# Reading a minibinder's interface with a phage head-tail adaptor

The binder covers a patch of β-strands and neighbouring loops on its target, a putative SPP1-family phage head-tail adaptor from Aerococcaceae. This surface mixes aromatic and charged side chains and includes a loop near the N-terminus.

Target sequence: MVNKMEELLKDGRLFFGEIKTERDAHRKVTGERFIRTGNLFFNYVSINQRFDEYHVGHISEVLMKVKVYFTKDIHTSHKVEIEQTMYEILTMDPDRDRKYIYLFLKKVGELDANDRIESN

Starting sequence of the 72-residue minibinder: EDKYMYFIFKANKKTGKQTNTGELYDTEKEAKAAAKRYSKESKTNQYGYEQLLITPEGRIFQDTKREPKHYQ

Computed backbone of the complex, before any changes:
Amino acid sequence: MVNKMEELLKDGRLFFGEIKTERDAHRKVTGERFIRTGNLFFNYVSINQRFDEYHVGHISEVLMKVKVYFTKDIHTSHKVEIEQTMYEILTMDPDRDRKYIYLFLKKVGELDANDRIESN
Amino acid sequence: EDKYMYFIFKANKKTGKQTNTGELYDTEKEAKAAAKRYSKESKTNQYGYEQLLITPEGRIFQDTKREPKHYQ
């Protein structure tokens, strides 16, 4: 039974969720905070330069490709956090058997200890 | 039938980097005990455990809303 188990995803844990704009009493934007709505184990996956570049363009040097268990909970409008680095999802590519989803990620910033987006 | 299995997970105290140790247990009690022990023994990592649902066919599903737990 266990010998037919699919690959365990062991490289890390990501969080996915949404960015909430913070405002003061006068509706002036004071910052942005990442609000986690879920988490997924992942493995890093090697980027196939020829094939994957077709889908993501010239920014592949900053891209990360990860593999997560198939779920309907994550969608392309979510942001992804790995080790306090924020990513946007450029595309989601479920495999043929819907066992996994490949996420193509672009770095968009860093989080501080309070999940606020840091200004550069 | 479907069954739960439990992974040991570690988090580096300095960097927050999280990785799976590859260690699996059939019960939450065993995984909890192991994670607590490893956390006491480690100066650099906190340990926790996570739950996966495994089907008879070997498919793996994760409850994405289950909160991660780590022990001091």
């Amino acid at each position: 039974m266990v010998n037919k188990m699919e690959e365990l995803l062991k490289d890390g844990r990501l969080f996915f969720g949404e960015i909430k704009t913070e405002r003061d009493a006068h509706r002036k934007v004071t910052g942005e905070r990442f609000i986690r709505t879920g988490n997924l184990f992942f493995n890093y996956v090697s980027i196939n330069q020829r094939f994957d570049e077709y889908h993501v363009g010239h920014i592949s040097e900053v891209l990360m490709k990860v593999k997560v268990y198939f779920t309907k909970d994550i969608h392309t409008s979510h942001k992804v956090e790995i080790e306090q680095t924020m990513y946007e999802i450029l595309t989601m590519d479920p495999d043929r058997d819907r066992k996994y989803i490949y996420l193509f990620l672009k770095k968009v910033g860093e989080l501080d200890a309070n999940d606020r987006i840091e200004s550069n | 039938e479907d069954k739960y299995m439990y992974f040991i997970f570690k988090a580096n105290k300095k960097t927050g980097k999280q990785t799976n140790t590859g260690e699996l247990y059939d019960t939450e009690k065993e995984a909890k005990a192991a994670a607590k022990r490893y956390s006491k023994e480690s100066k650099t990592n906190q340990y926790g455990y996570e739950q996966l649902l495994i089907t008879p066919e070997g498919r793996i599903f994760q409850d994405t809303k289950r909160e991660p737990k780590h022990y001091q």

Every structure and outcome here is a computed prediction, not verified by measurement. Each variant is compared with the parent sequence, meaning the best design so far. All changes are to the binder.

## Q18S and R59K

How does the Q18S and R59K variant bind compared with the parent sequence?

Result: It is predicted to bind about as tightly.

Serine loses the glutamine's hydrogen bond to target R13, and binder E50 loses its salt bridge to that arginine. K59 leaves target E6, stays against K99 and hydrogen-bonds to the target backbone at D97 instead of R98. Neither change is kept.

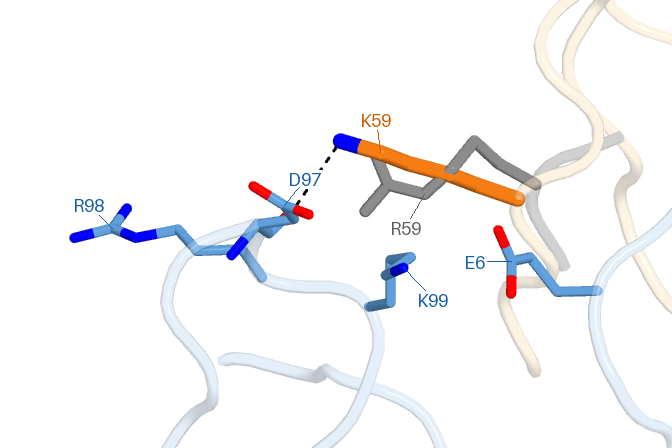
R59K near target E6, D97, R98 and K99, with the old side chain gray, the new one orange and target residues blue. These views use one predicted model apiece and draw its polar contacts as dashes; the text counts only contacts that most of the models share.

## G58I and I60F

Would you regret ordering G58I with I60F?

Result: Probably; predicted binding gets far worse.

In the parent sequence's fourth strand, G58 forms a backbone hydrogen bond with target E6, while I60 rests against target M5, E6 and Y69. The variant cannot be placed reliably, so its contacts are unknown. Crowding is plausible, but neither change can be blamed alone.

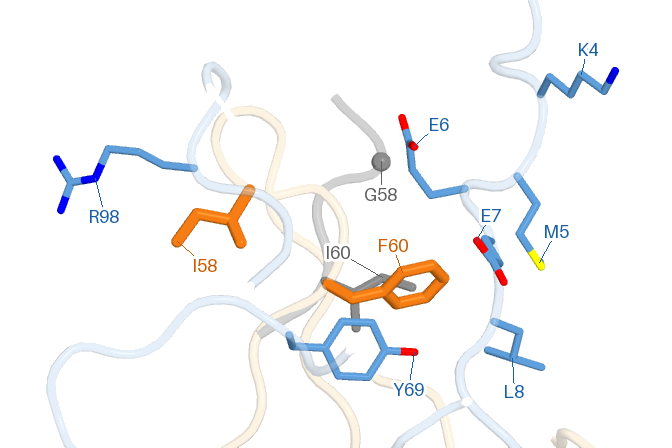
G58I and I60F with target K4 through L8, Y69 and R98.

## G58D

Is binding lost with G58D?

Result: Yes, in part; predicted binding declines.

Aspartate gains a salt bridge to target K4, but the backbone bond to target E6 disappears, as does binder I60's contact with E6. Glycine, having no side chain, probably permits a close backbone approach that matters more than the new charge pair.

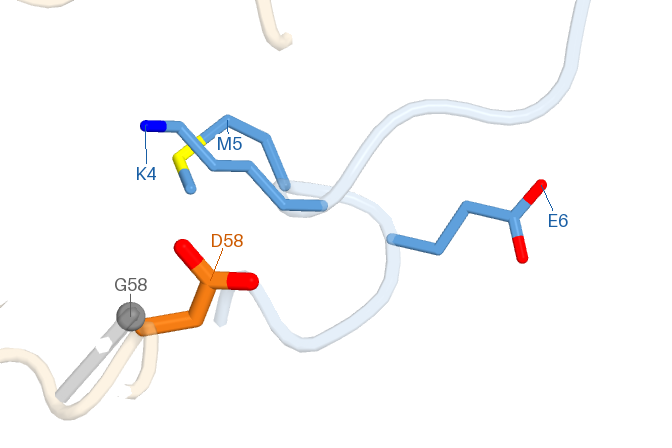
G58D beside target K4, M5 and E6.

## T64H

Does T64H weaken or strengthen the association?

Result: It is expected to weaken it.

In this binder loop, histidine keeps threonine's hydrogen bonds to target N39 and D73 and its contacts with target F16 and L40. However, it loses target T71, and binder Q62 loses a hydrogen bond to N39. The ring may fit less comfortably than compact threonine.

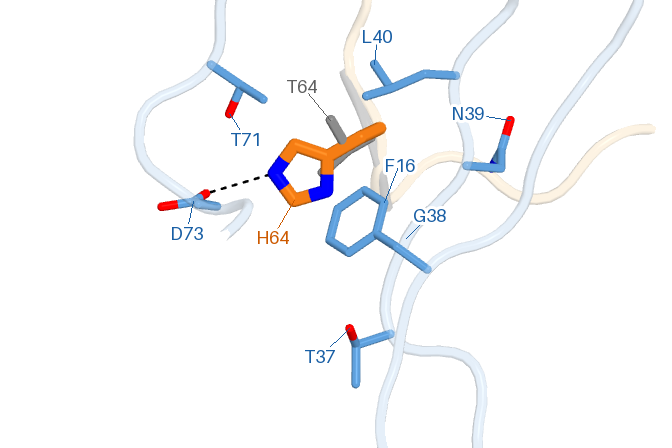
T64H among target F16, N39, L40, T71 and D73.

## N20A

What is the binding consequence of N20A?

Result: Enhanced predicted binding.

Both residues, on the binder's second strand, lie against target K10 and form a backbone hydrogen bond with it, so the contacts do not explain the gain. Perhaps asparagine's polar amide is an unneeded burden here. N20A is carried forward.

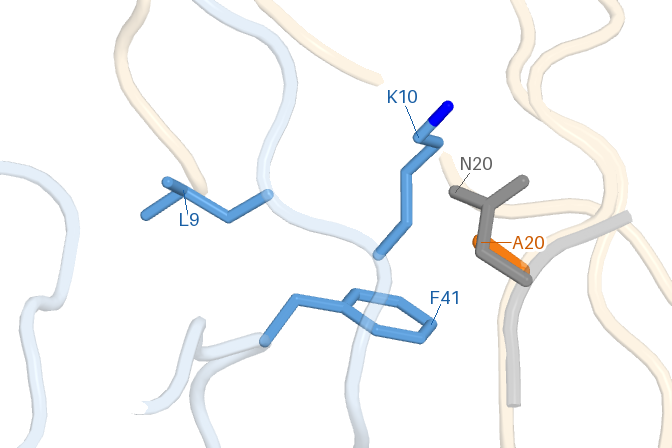
N20A beside target L9, K10 and F41.

## Q18E

How does Q18E bind compared with the new parent sequence?

Result: Its modelled binding is about the same.

This second-strand position stays against target R13, exchanging a hydrogen bond for a salt bridge. The cost of drawing a charge out of water may offset the attraction. Q18 stays.

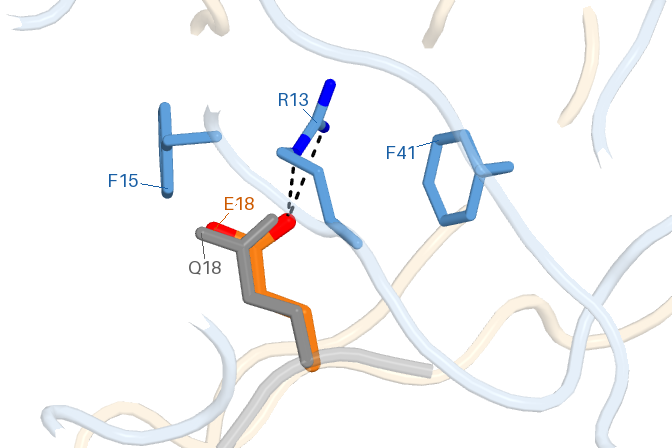
Q18E with target R13, F15 and F41.

## R59Q and R66E

Is R59Q with R66E an order you would regret?

Result: No, it improves predicted binding.

Q59 still touches target K99, while its hydrogen bond to the target backbone moves from D97 to R98. Binder loop position 66 keeps its backbone bond to target N39. Removing positive charge may ease repulsion from basic target residues such as R98 and K99, though neither change is tested alone. Both join N20A in the parent sequence.

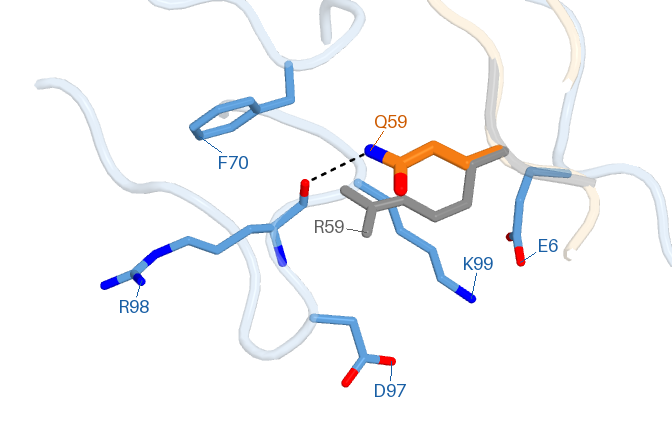
R59Q near target E6, F70, D97, R98 and K99.

## F61V

Does F61V cost any binding?

Result: No, binding is predicted to be preserved.

This fourth-strand phenylalanine only grazes target F70, and valine makes no lasting target contact. The ring seems to contribute little to the interface. The parent sequence stands.

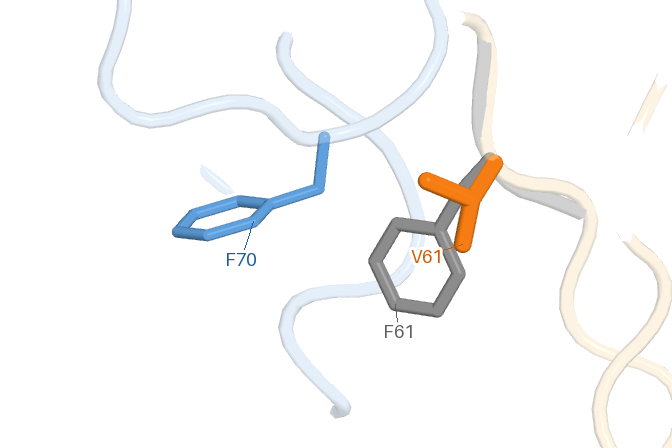
F61V beside target F70.

## E50Q and T64S

Do E50Q and T64S together loosen or tighten the association?

Result: Neither, according to the prediction.

On the third strand, Q50 stays against target F41 and replaces the salt bridge to target R13 with a hydrogen bond. S64 keeps threonine's hydrogen bonds but loses target T71.

Elsewhere, target D73 loses its salt bridge with binder K65 and sits near the like-charged binder D63. New contacts may compensate: binder Q18 bonds to the backbone of target R13, and binder I54 reaches target V2. Neither change is kept.

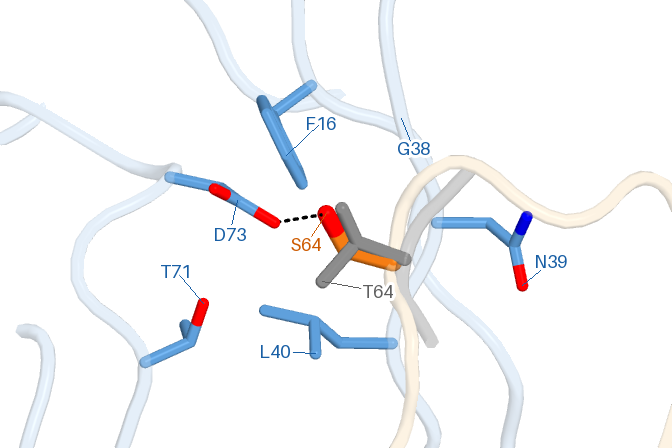
T64S among target F16, N39, L40, T71 and D73.

## F7I

How would you summarise the effect of F7I?

Result: Essentially unaltered computed binding.

On the first strand, isoleucine touches target L8 and F41 just as phenylalanine does, although binder Q62 loses its bond to the backbone of target N39. A nonaromatic hydrophobic side chain appears sufficient, but F7 stays.

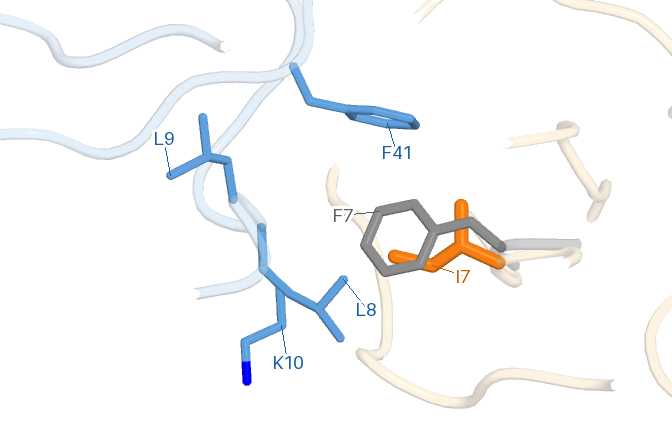
F7I near target L8, L9, K10 and F41.

## E50Y

How does E50Y compare with the parent sequence?

Result: It is expected to bind about equally well.

Tyrosine keeps contact with target F41 but gives up the salt bridge to target R13, suggesting that this pair is dispensable. Nearby packing shifts: for example, binder L52 gains target Y69, while binder L24 loses target M5 and L8. E50 stays.

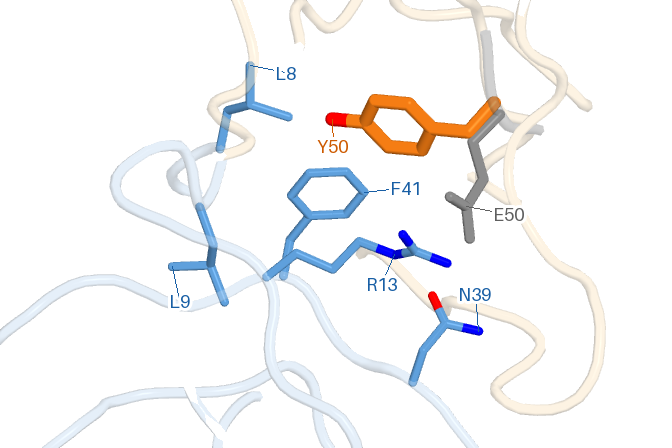
E50Y with target L8, R13, N39 and F41.

## F7V

Would ordering F7V be a cause for regret?

Result: Not really; predicted binding is about unchanged.

The shorter valine reaches target F41 but not L8. Binder A20 and Q62 lose bonds to the target backbone at K10 and N39, respectively, while binder Q18 gains one at R13, perhaps compensating. F7V is not kept.

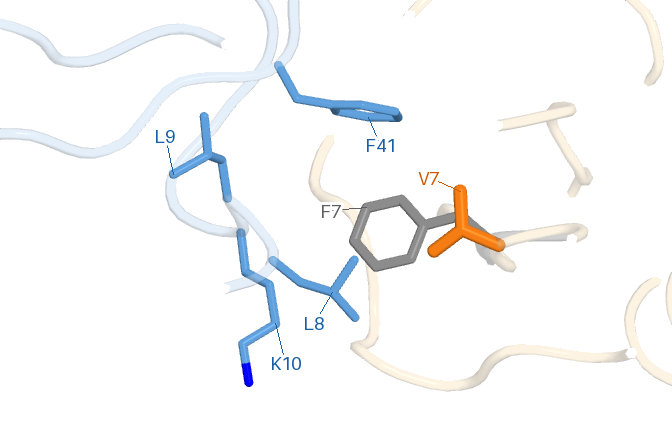
F7V near target L8, L9, K10 and F41.

## A20W and T64Y

Is binding lost with A20W and T64Y?

Result: Yes, predicted binding declines sharply.

Tryptophan keeps alanine's contacts and adds target R13 and F41, while tyrosine keeps all of threonine's. The contacts therefore do not explain the drop. Accommodating the large rings may strain the fit, with either or both responsible.

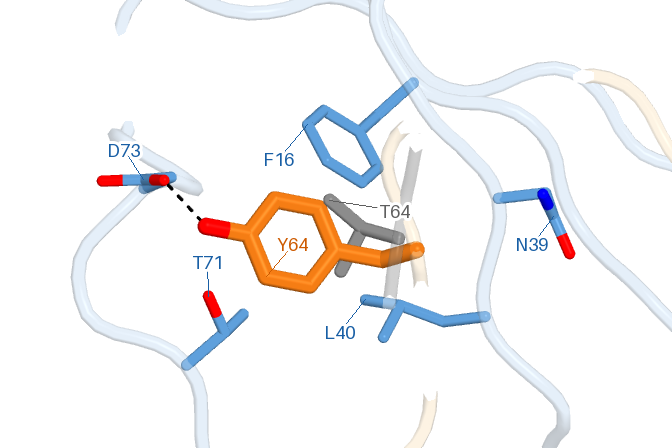
T64Y among target F16, N39, L40, T71 and D73.

## A20P

Does A20P weaken or strengthen binding?

Result: It is predicted to do neither.

Proline lacks a backbone NH, and the hydrogen bond with target K10 disappears. Its small ring still touches K10 and also meets target G12 and F41, which may make up the difference. A20 stays.

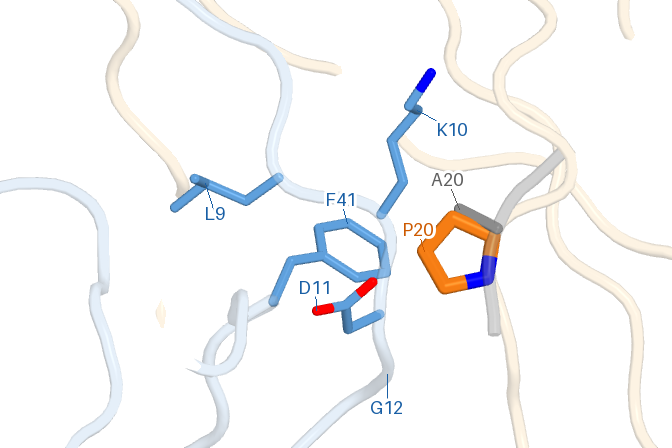
A20P beside target L9 through G12 and F41.

## Q59E and I60V

What do Q59E and I60V mean for binding?

Result: Reduced predicted binding.

E59 forms a salt bridge with target R98 but loses the bond to its backbone and the contact with target K99. V60 retains target M5 and Y69 but no longer reaches L8. Either change could account for the decline, and neither is kept.

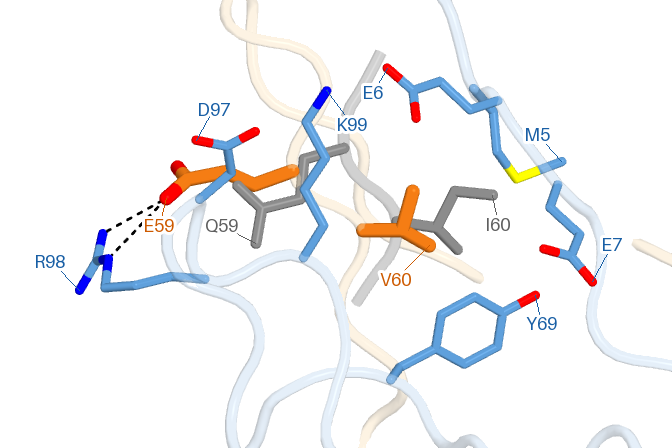
Q59E and I60V with target M5, E6, Y69, R98 and K99.

## A20Y and G58A

How does the A20Y and G58A variant bind relative to the parent sequence?

Result: It is predicted to bind far more weakly.

In the parent sequence, binder A20 and G58 pair with the target backbone at K10 and E6. No dependable arrangement emerges for the variant. Added bulk may obstruct either close approach, but the two effects cannot be separated.

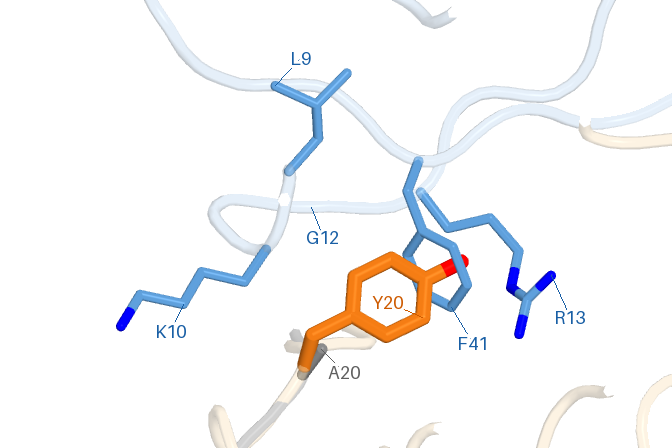
A20Y, laid onto the earlier design's pose, near target K10, G12, R13 and F41.

## E50W and I60W

Would you regret ordering E50W with I60W?

Result: Probably; modelled binding gets much worse.

W50 touches target R13, N39 and F41 without the salt bridge. W60 keeps target L8 and Y69 but trades M5 for E7. Binder I54 also loses target M5, and binder G58 loses its backbone bond to target E6. Since position 50 tolerates tyrosine, crowding at 60 is the likelier cause, though it is not isolated.

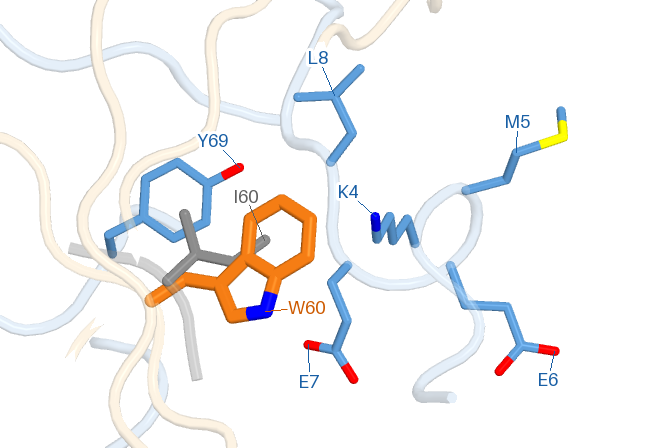
I60W with target K4 through L8 and Y69.

## Q18E in the Q59 and E66 background

Is binding lost with Q18E now that the parent sequence carries Q59 and E66?

Result: No, computed binding is preserved.

Again, a salt bridge to target R13 replaces a hydrogen bond without clear benefit. Neutral and acidic partners seem to serve equally here, and Q18 stays.

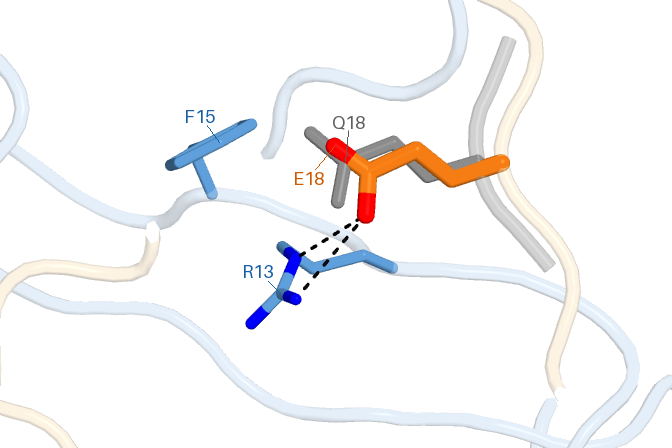
Q18E beside target R13 and F15.

## E57D and E66A

Do E57D and E66A weaken or strengthen the association?

Result: They are expected to do neither.

Binder loop position 57 only brushes the target near K4 with either acid. A66 keeps the bond to target N39, which uses the binder's backbone and so probably does not need glutamate. Neither change is kept.

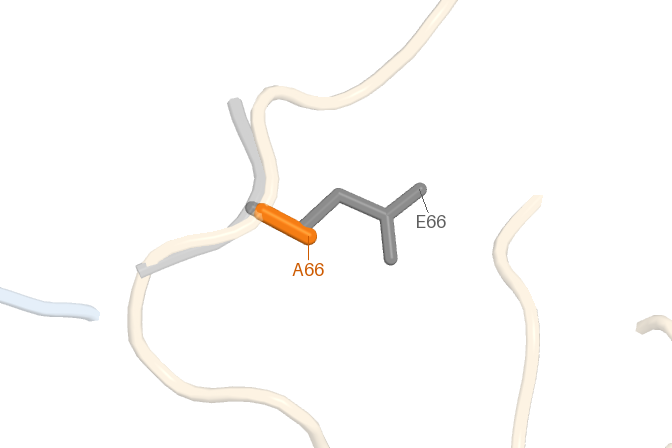
E66A, with no target residue close enough to be drawn.

## What this target wants from a binder

The best design carries N20A, R59Q and R66E, and its predicted binding is far better than the starting design's.

Final sequence: EDKYMYFIFKANKKTGKQTATGELYDTEKEAKAAAKRYSKESKTNQYGYEQLLITPEGQIFQDTKEEPKHYQ

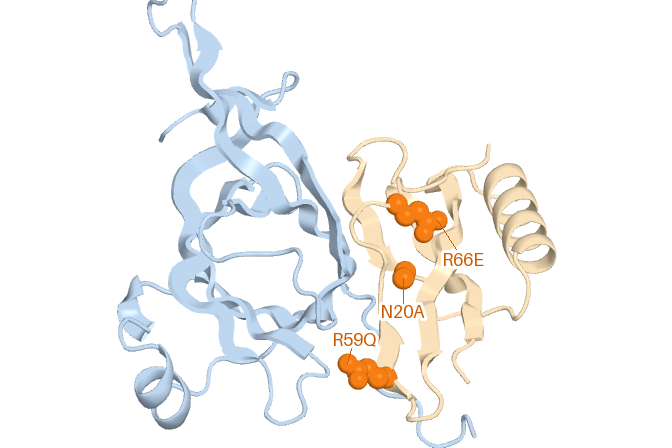
The whole final complex, with the target pale blue, the binder pale orange and side chains that differ from the start as orange spheres.

The predictions favor compact residues where the two backbones meet. On the binder, that means glycine at 58 opposite target E6, alanine at 20 opposite target K10, and threonine at 64 opposite target N39. Proline is tolerated at 20, as is serine at 64 alongside E50Q. Binder Q62 adds hydrogen bonds to target N39 and F41, though no variant tests it.

They also favor isoleucine at binder position 60, against target M5, L8 and Y69, and the joint removal of the binder's arginines at 59 and 66. Glutamine suits 59, while glutamate or alanine appears to serve at 66. There is more freedom at binder position 7, which accepts smaller hydrophobic residues, and at 18 and 50, where a salt bridge to target R13 seems optional.

The predictions argue against replacing binder G58 and against large rings at binder positions 20, 60 and 64, although much of that evidence comes from paired changes. On this surface, preserving a close fit appears more useful than adding bulk or another salt bridge.